A site that mixes charged and aromatic side chains poses a problem of solvation. A binder must strip water from the nonpolar surfaces while finding new partners for any charges it buries. The target here, a terpene synthase from Actinomadura, presented such a site to a 66-residue minibinder.

Target sequence: MREATDHQTTATALACARDLHDRMRRYPTLFPDPPLGPDTATRVAQAIAWGAPWCTPAQLRAPARTALWIFAVDWLIDHQATGAEQVRALVDGCLRVADGHPPHDALGAMLAELRADLAGHDALPVWREELRRMLTAMEREWAWVAGHAPTWRQYLDNADNFGSTWVNVTHWIVTGDDATREHLDVLRRASRLVQQALRLYNDLATIGRDRSWSDLNALMLGLDETAARRHIDDLIARRDRCLEPLRTACPRQITYLRRQIEYSAAFYGDGRDYWGTLDDESVSDR

Starting binder: MRSRRLYRRELKYLLQSLFIQASRYLRAGRREEGKRSIREQLEDFFGEEDPESFRRYARKFDRILD

Predicted starting complex, target first:
């Protein structure tokens, strides 16, 4: 097992970023600049490398490329889709590529490259199912924005549109050890709890912009800030209970999932242990 | 042109990136360099179209580096 330093993690992030920049150049129609310039790839690479500092660039290539592909599909659904049939066609086309059928466009071609990293793994069906969950969650959010708003509970139950569980499953299948692959069901459940917490933290961060743009946000759906923070605490406690049986079998993946939420908790949580005073933007502004 | 949903995904990665960078500047004792670098990145992201968010996050990261 490799121990990382800040220098090694920085070098890993740079190597991942070069690979992601190459992908963007290979698929230029998927990454219009703006809004998907080279900084997007650099930031994805930094997040991926920091989240798993024990990994090499080769080990992080698949999850990093997966995170980048999610930007492309999200852009196409959010920006280009004009009706429910168009969104459904996009989702169905991606799922056919995930099943091994030939791609017919750049989005499918890049997805086929991602699938190739999963080919030969017994857990390919898990990867395919998490892709389905993400894409159908994106379709559902599109429909809510175009039509009737959900309840905040329905909104949070749809957090698979964030895509972090699909990225994590990609990583665990391609790079994980046998114990990791044997416990994918538990790891996926814990990852969904993390994903919901990340969704709420993101809503806390974007509430000003979301209100101005009439975007979906749990706080605008009636979940006040204090209740949102309590719900995040509950999600984190449930994650920890879910992962406790894996303490011996998958200690690295427990650390991985903890690191995924660490910045959000430090930045927007009511615990102030990491940086001190960053628990509320409005208090800071005065 | 920036989509509403894509903006949220970009912002998540931006803030995470800036936290990682702030932590490194703080450990290295390069606090003033960190404040300048982070402010420039926030300015590039928010631009003139969202000066309120720029000021909000610039203040938060300045406090992290204090």
């Amino acid at each position: 097992m490799r121990e990382a330093t800040d220098h090694q993690t920085t070098a890993t992030a740079l190597a991942c970023a070069r690979d992601l920049h190459d992908r963007m150049r290979r698929y230029p129609t998927l990454f219009p600049d703006p809004p998907l310039g080279p900084d997007t790839a650099t930031r994805v690479a930094q997040a991926i490398a920091w989240g798993a500092p024990w990994c090499t660039p080769a080990q992080l290539r698949a999850p990093a490329r997966t995170a980048l592909w999610i930007f492309a599909v999200d852009w196409l659904i959010d920006h280009q889709a004009t009706g429910a049939e168009q969104v459904r066609a996009l989702v169905d086309g991606c799922l056919r590529v995930a099943d091994g059928h030939p791609p017919h466009d750049a989005l499918g071609a890049m997805l086929a490259e991602l699938r190739a990293d999963l080919a030969g793994h017994d857990a390919l069906p898990v990867w395919r199912e998490e892709l389905r969950r993400m894409l159908t969650a994106m379709e559902r959010e599109w429909a809510w924005v175009a039509g009737h708003a959900p309840t905040w509970r329905q909104y949070l139950d749809n957090a698979d549109n964030f895509g972090s569980t699909w990225v994590n499953v990609t990583h665990w299948i391609v790079t994980g050890d046998d114990a990791t692959r044997e416990h994918l069901d538990v790891l996926r459940r814990a990852s969904r709890l993390v994903q919901q917490a990340l969704r709420l933290y993101n809503d806390l961060a974007t509430i000003g912009r979301d209100r101005s743009w009439s975007d979906l946000n749990a706080l605008m759906l009636g979940l006040d800030e204090t209740a949102a923070r309590r719900h995040i605490d509950d999600l984190i406690a449930r994650r920890d209970r879910c992962l406790e049986p894996l303490r011996t079998a998958c200690p690295r993946q427990i650390t991985y999932l903890r690191r995924q939420i660490e910045y959000s908790a430090a930045f927007y949580g009511d615990g102030r242990d990491y940086w001190g005073t960053l628990d509320d933007e409005s208090v800071s502004d005065r | 042109m920036r989509s509403r949903r894509l903006y949220r995904r970009e912002l998540k990665y931006l803030l995470q990136s800036l936290f990682i960078q702030a932590s490194r500047y703080l450990r290295a004792g390069r606090r003033e360099e960190g404040k300048r670098s982070i402010r420039e990145q926030l300015e590039d992201f928010f631009g003139e179209e969202d000066p309120e968010s720029f000021r909000r996050y610039a203040r938060k990261f300045d406090r992290i580096l204090d």

All structures and outcomes below were computed, and none was confirmed by experiment. The binder's first helix supplied most of the starting interface, while its third helix lay against target Phe267. Each design was made from and compared with the reference, meaning the best design so far, initially the starting binder.

The R4S/I20Y variant's affinity for the target was estimated to be far lower than that of the reference. In the first helix, binder Arg4 had hydrogen-bonded to target Trp213 and paired with Asp215, while binder Ile20 had rested against target Gln46, Trp50 and Tyr263. Serine cannot form that salt bridge, and tyrosine may have been too bulky, but the variant could not be placed reliably.

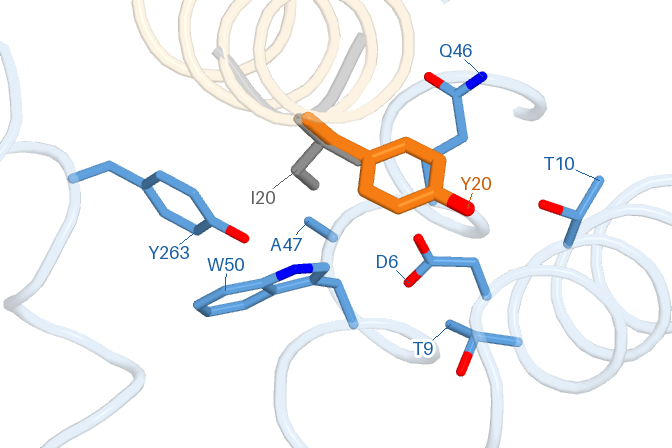
I20Y laid onto the earlier design's pose, with the old side chain gray, the new one orange, and target residues including Gln46, Trp50 and Tyr263 blue. Only one of the repeated predictions is pictured each time, with dashes for its possible hydrogen bonds; only those that persist from model to model count as bonds in the text.

The complex with the F45E/F61T variant was predicted to be much less tight than the reference complex. Binder Phe45, in the second helix, had only grazed target Arg43, whereas binder Phe61, in the third, had met target Phe267. No dependable binding geometry emerged. Exchanging these rings for polar groups may have disturbed the binder's own fold as well as its interface.

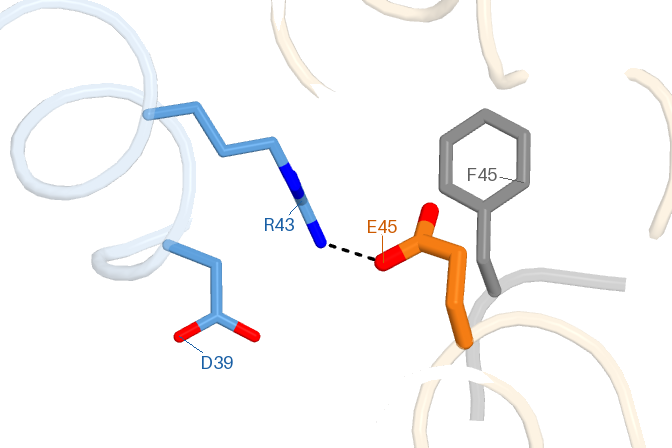
F45E near target Asp39 and Arg43.

The Y7E/F61V form was expected to grip the target far less tightly. Binder Tyr7 had lain against target Arg209 and hydrogen-bonded to it. Glutamate could in principle pair with arginine, but offers no ring, and valine at binder position 61 has less reach toward target Phe267. The variant's placement was too uncertain to assign a cause.

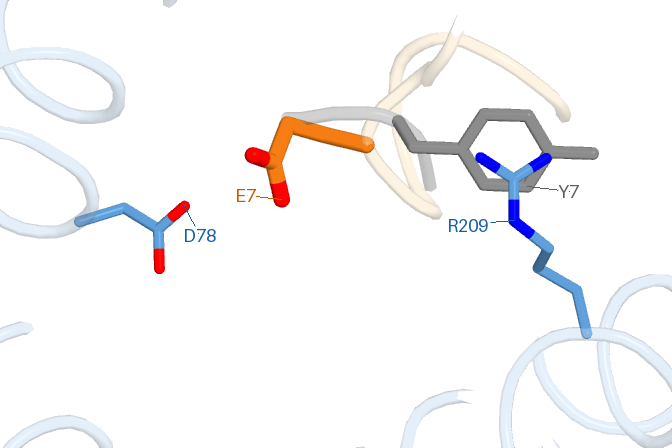
Y7E laid onto the earlier design's pose, with target Asp78 and Arg209.

Following K12F/S37Y, the binder was predicted to bind much more strongly, and this design became the reference. Binder Lys12 had contacted target Phe162; phenylalanine kept that contact and also reached target Leu198, plausibly suiting these nonpolar neighbors better than a charge did. Binder Tyr37, in the second helix, made no lasting target contact, although its contribution was not tested separately. Elsewhere, binder Arg24 gained a hydrogen bond to target Thr10.

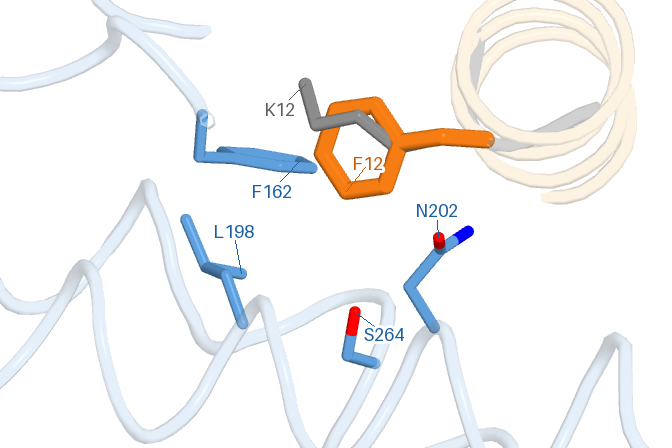
K12F with target Phe162, Leu198, Asn202 and Ser264.

The modelled interaction of the R9H/S17D variant lost considerable strength against the new reference. Binder Arg9 had run along target Ile70 and Phe71, formed a salt bridge with Asp74 and hydrogen-bonded to the backbone of Asn161 and Phe162. Histidine merely touched the rings of target Phe71 and Phe162, probably lacking the reach and charge to do more. Aspartate at binder position 17 also lost serine's hydrogen bond to target Gln46.

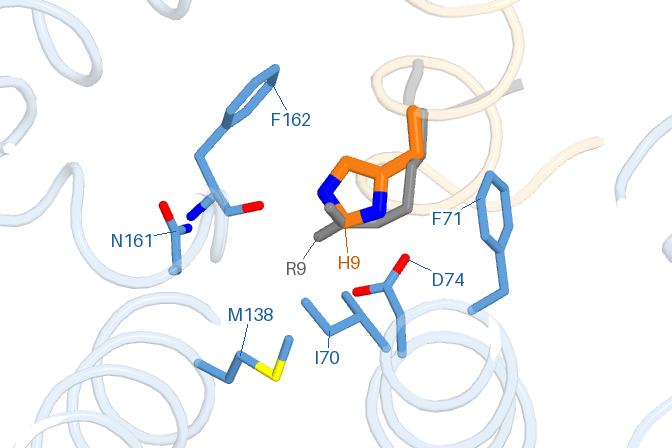
R9H with target Phe71, Asp74, Asn161 and Phe162.

In the Y13L/L15W variant, the binder's computed hold on the target was far weaker. Binder Leu13 retained tyrosine's contacts with target Arg43, Val44 and Phe71 but missed Ala47. Binder Trp15 reached target Phe267, whereas leucine had only brushed Tyr268. Underfilling at one position or crowding at the other could have been responsible.

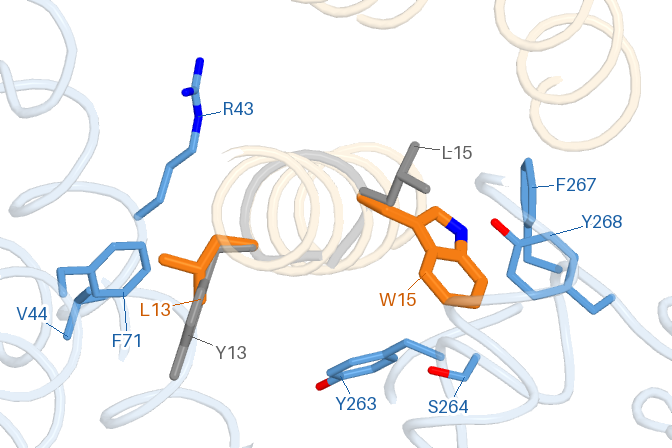
Y13L/L15W with target Arg43, Val44, Phe71, Phe267 and Tyr268.

The R9F/Y13F variant's affinity was estimated to be far below that of the reference. Binder Phe13 kept all of tyrosine's neighbors. Binder Phe9 lay against target Phe71, Asp74 and Phe162 without arginine's salt bridge or hydrogen bonds. Covering a carboxylate with a nonpolar ring was the likelier cost.

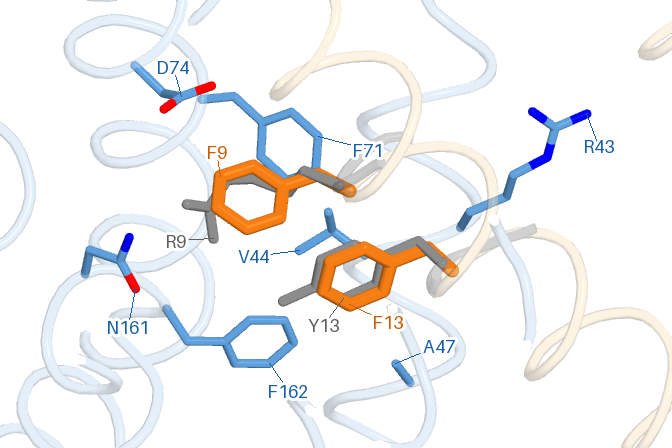
R9F/Y13F with target Arg43, Ala47, Phe71, Asp74 and Phe162.

The I20N/K60H complex was predicted to be about as tight as that of the reference, which was retained. Binder Asn20 still met target Trp50 but no longer Gln46, and binder position 60 traded target Phe267 for Tyr274. Exchanging one aromatic neighbor for another may have cost little.

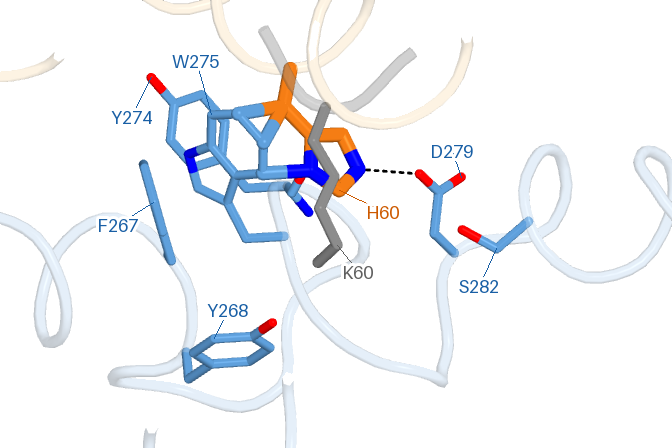
K60H with target Phe267, Tyr268, Tyr274 and Trp275.

The L11A/F19Y form was expected to grip the target about as tightly as the reference and was not carried forward. Binder Leu11 had little target contact to lose. At binder position 19, phenylalanine had met target Tyr263, Ala266 and Leu278; tyrosine gave up Leu278 but hydrogen-bonded to target Glu262 and the Tyr274 backbone. Any benefit may have been offset by desolvating the hydroxyl or by shortening the leucine.

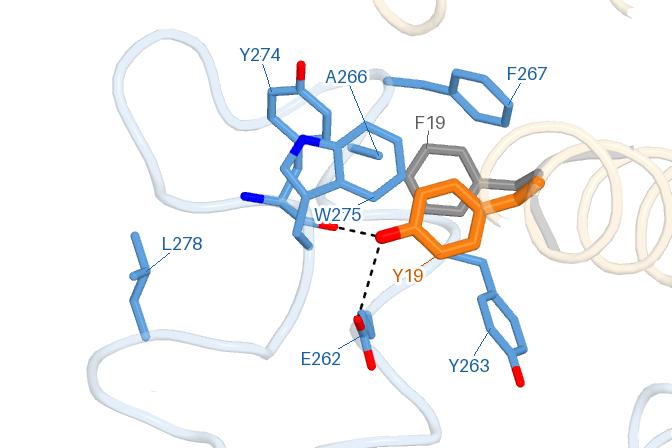
F19Y with target Glu262, Tyr263, Ala266 and Tyr274.

Following R9P/F45S, predicted binding was much weaker. Binder Pro9 kept only the contact with target Phe71, and proline, having no backbone NH, probably distorted the first helix. Binder Ser45 remained marginal to the interface. The binder shifted, and its Ser3 and Arg5 lost hydrogen bonds to target Asp78.

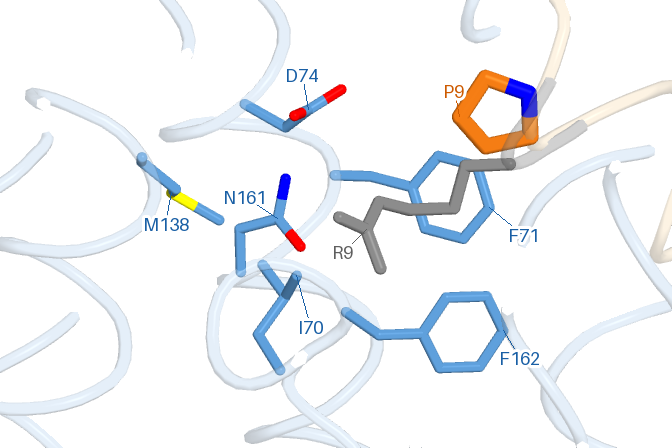
R9P with target Ile70, Phe71, Asp74 and Phe162.

The interaction made by the R2E/F19Y variant was computed to gain strength, and this design became the reference. Binder Tyr19 again hydrogen-bonded to target Glu262 while resting against Tyr263. In the binder's N-terminal loop, Glu2 only skimmed target Trp213, much as arginine had. The hydroxyl's acidic partner offered a plausible benefit, but F19Y had brought no net gain alongside L11A, so neither replacement could be credited alone.

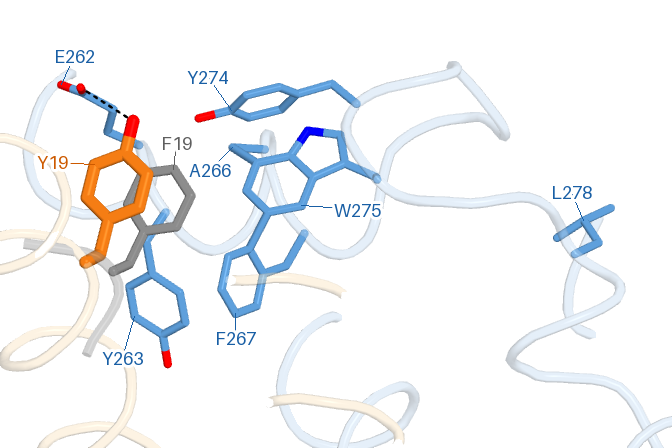
F19Y with target Glu262, Tyr263, Phe267 and Leu278.

In the R5M/Y13F variant, the predicted hold was essentially unchanged, and the reference stood. Binder Met5 lost the salt bridge to target Asp78 but kept a backbone hydrogen bond to it, while binder Phe13 preserved tyrosine's packing. This tolerance suggested that the earlier R9F/Y13F loss had arisen mainly at position 9.

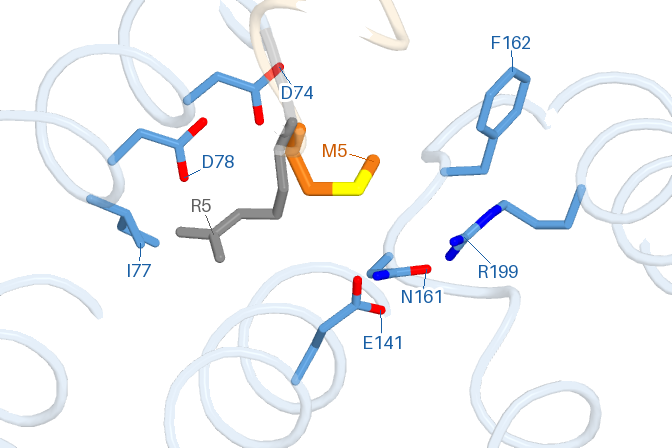
R5M with target Asp74, Asp78 and Glu141.

The R24V/Q41F variant's estimated affinity was lower than that of the reference. Binder Val24 exchanged arginine's hydrogen bond to target Thr10 for contact with Trp50. Binder Phe41, in the second helix, hardly reached target Arg43, like the glutamine before it. The binder also moved, taking its Arg4 away from target Trp213 and Asp215, although the contacts did not reveal why.

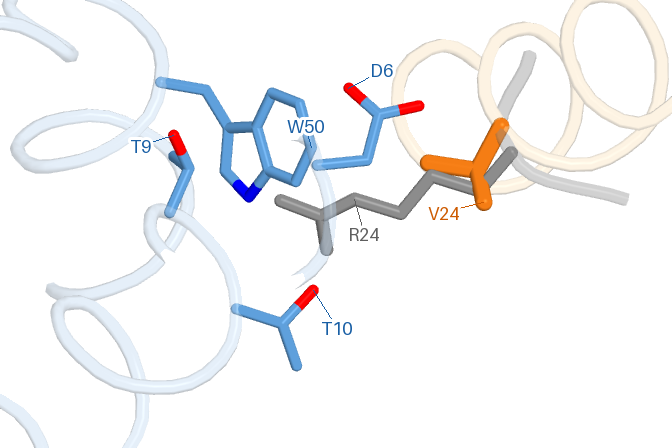
R24V with target Asp6, Thr9, Thr10 and Trp50.

The Y57E/F61L complex was modelled as far less tight than the reference complex. Binder Tyr57 had lain against target Phe267 and Tyr268, hydrogen-bonding to the latter. Glutamate retained only packing with Tyr268, and binder Leu61 failed to maintain phenylalanine's contact with target Phe267. The third helix's rings apparently suited this aromatic surface better.

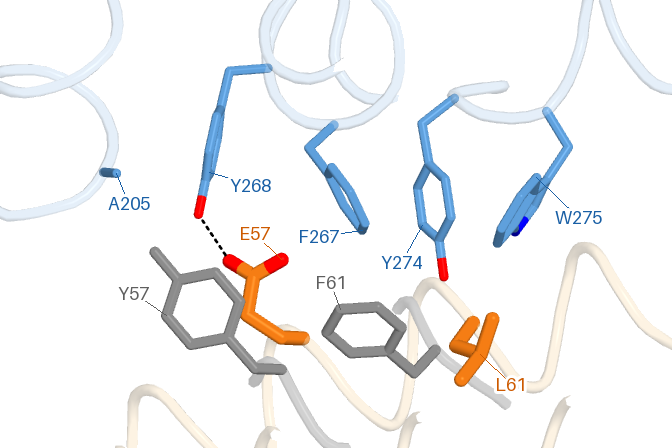
Y57E/F61L with target Ala205, Phe267 and Tyr268.

The L15V/R24L form was predicted to grip the target roughly as tightly as the reference and was not kept. Binder position 15 exchanged target Tyr263 for Phe267 and Tyr268. Binder Leu24 lost the hydrogen bond to target Thr10 but met Asp6 and Trp50. That bond therefore seemed dispensable, and its absence alone was unlikely to explain the R24V/Q41F result.

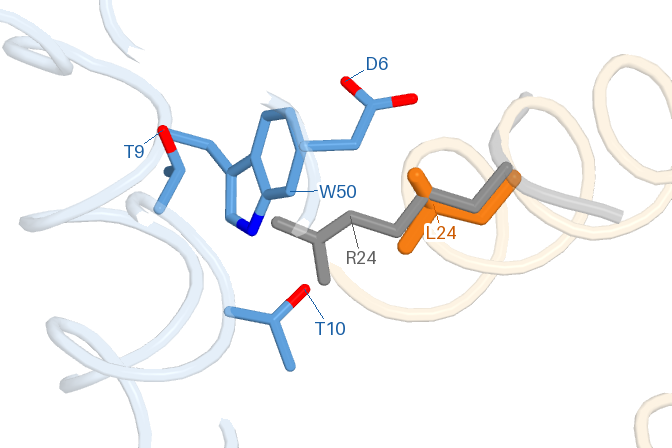
R24L with target Asp6, Thr9, Thr10 and Trp50.

Following R9I/S17N, the binder was expected to bind much more weakly. Binder Asn17 preserved a hydrogen bond to target Gln46, whereas binder Ile9 kept only target Phe71 among arginine's partners. A short hydrocarbon side chain could satisfy neither target Asp74 nor the nearby backbone, which probably accounted for much of the loss.

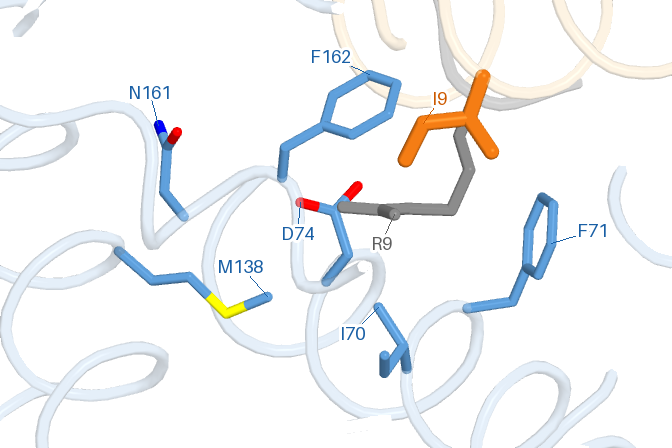
R9I with target Phe71, Asp74, Asn161 and Phe162.

The computed interaction of the Y7D/R9I variant lost a great deal of strength against the reference. Binder Tyr7 had rested against target Arg209 and Trp213, but aspartate found no stable partner. Binder Ile9 touched target Phe71 and Asp74 without compensating the charge. The binder shifted, and its Leu6 left target Pro35 and Leu36. Both replacements may have contributed.

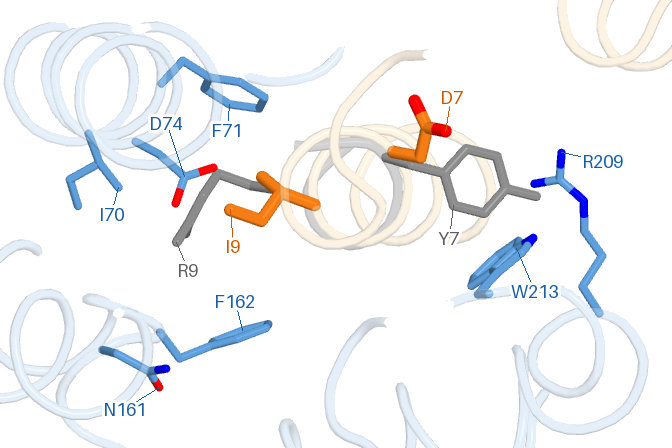
Y7D/R9I with target Phe71, Asp74, Arg209 and Trp213.

The best design overall carried R2E/K12F/F19Y/S37Y. Its interface was modelled with confidence, and its predicted binding was far stronger than that of the starting binder.

Final binder: MESRRLYRRELFYLLQSLYIQASRYLRAGRREEGKRYIREQLEDFFGEEDPESFRRYARKFDRILD

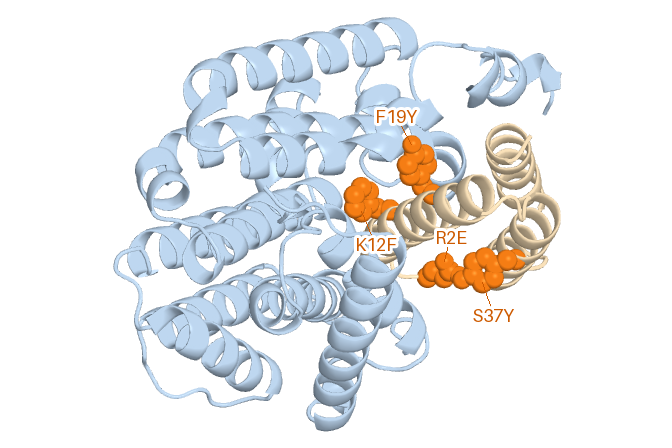
The whole final complex, with the target pale blue, the binder pale orange and the side chains that differ from the start as orange spheres.

The predictions favored a first helix with arginine at binder position 9, long enough to pass target Phe71 and bond with Asp74 and the Asn161 and Phe162 backbone. Every design that replaced it fared far worse, although each carried a second replacement. They also favored designs with binder Phe12 against target Phe162 and Leu198, an aromatic ring at binder position 13 and, less certainly, binder Tyr19 beside target Glu262. Binder Leu6, against target Phe71 and Trp75, and binder Arg8, paired with target Asp203 and Asp210, were prominent but never varied.

The preferred designs also kept binder Tyr7 against target Arg209, and binder Tyr57 and Phe61 over target Phe267. Binder positions 5, 11, 15, 20, 24 and 60 tolerated certain replacements in the pairs tried. The changes to avoid, by these predictions, were removing Arg9, putting proline within the first helix and exchanging the interface's aromatic rings for small or acidic side chains.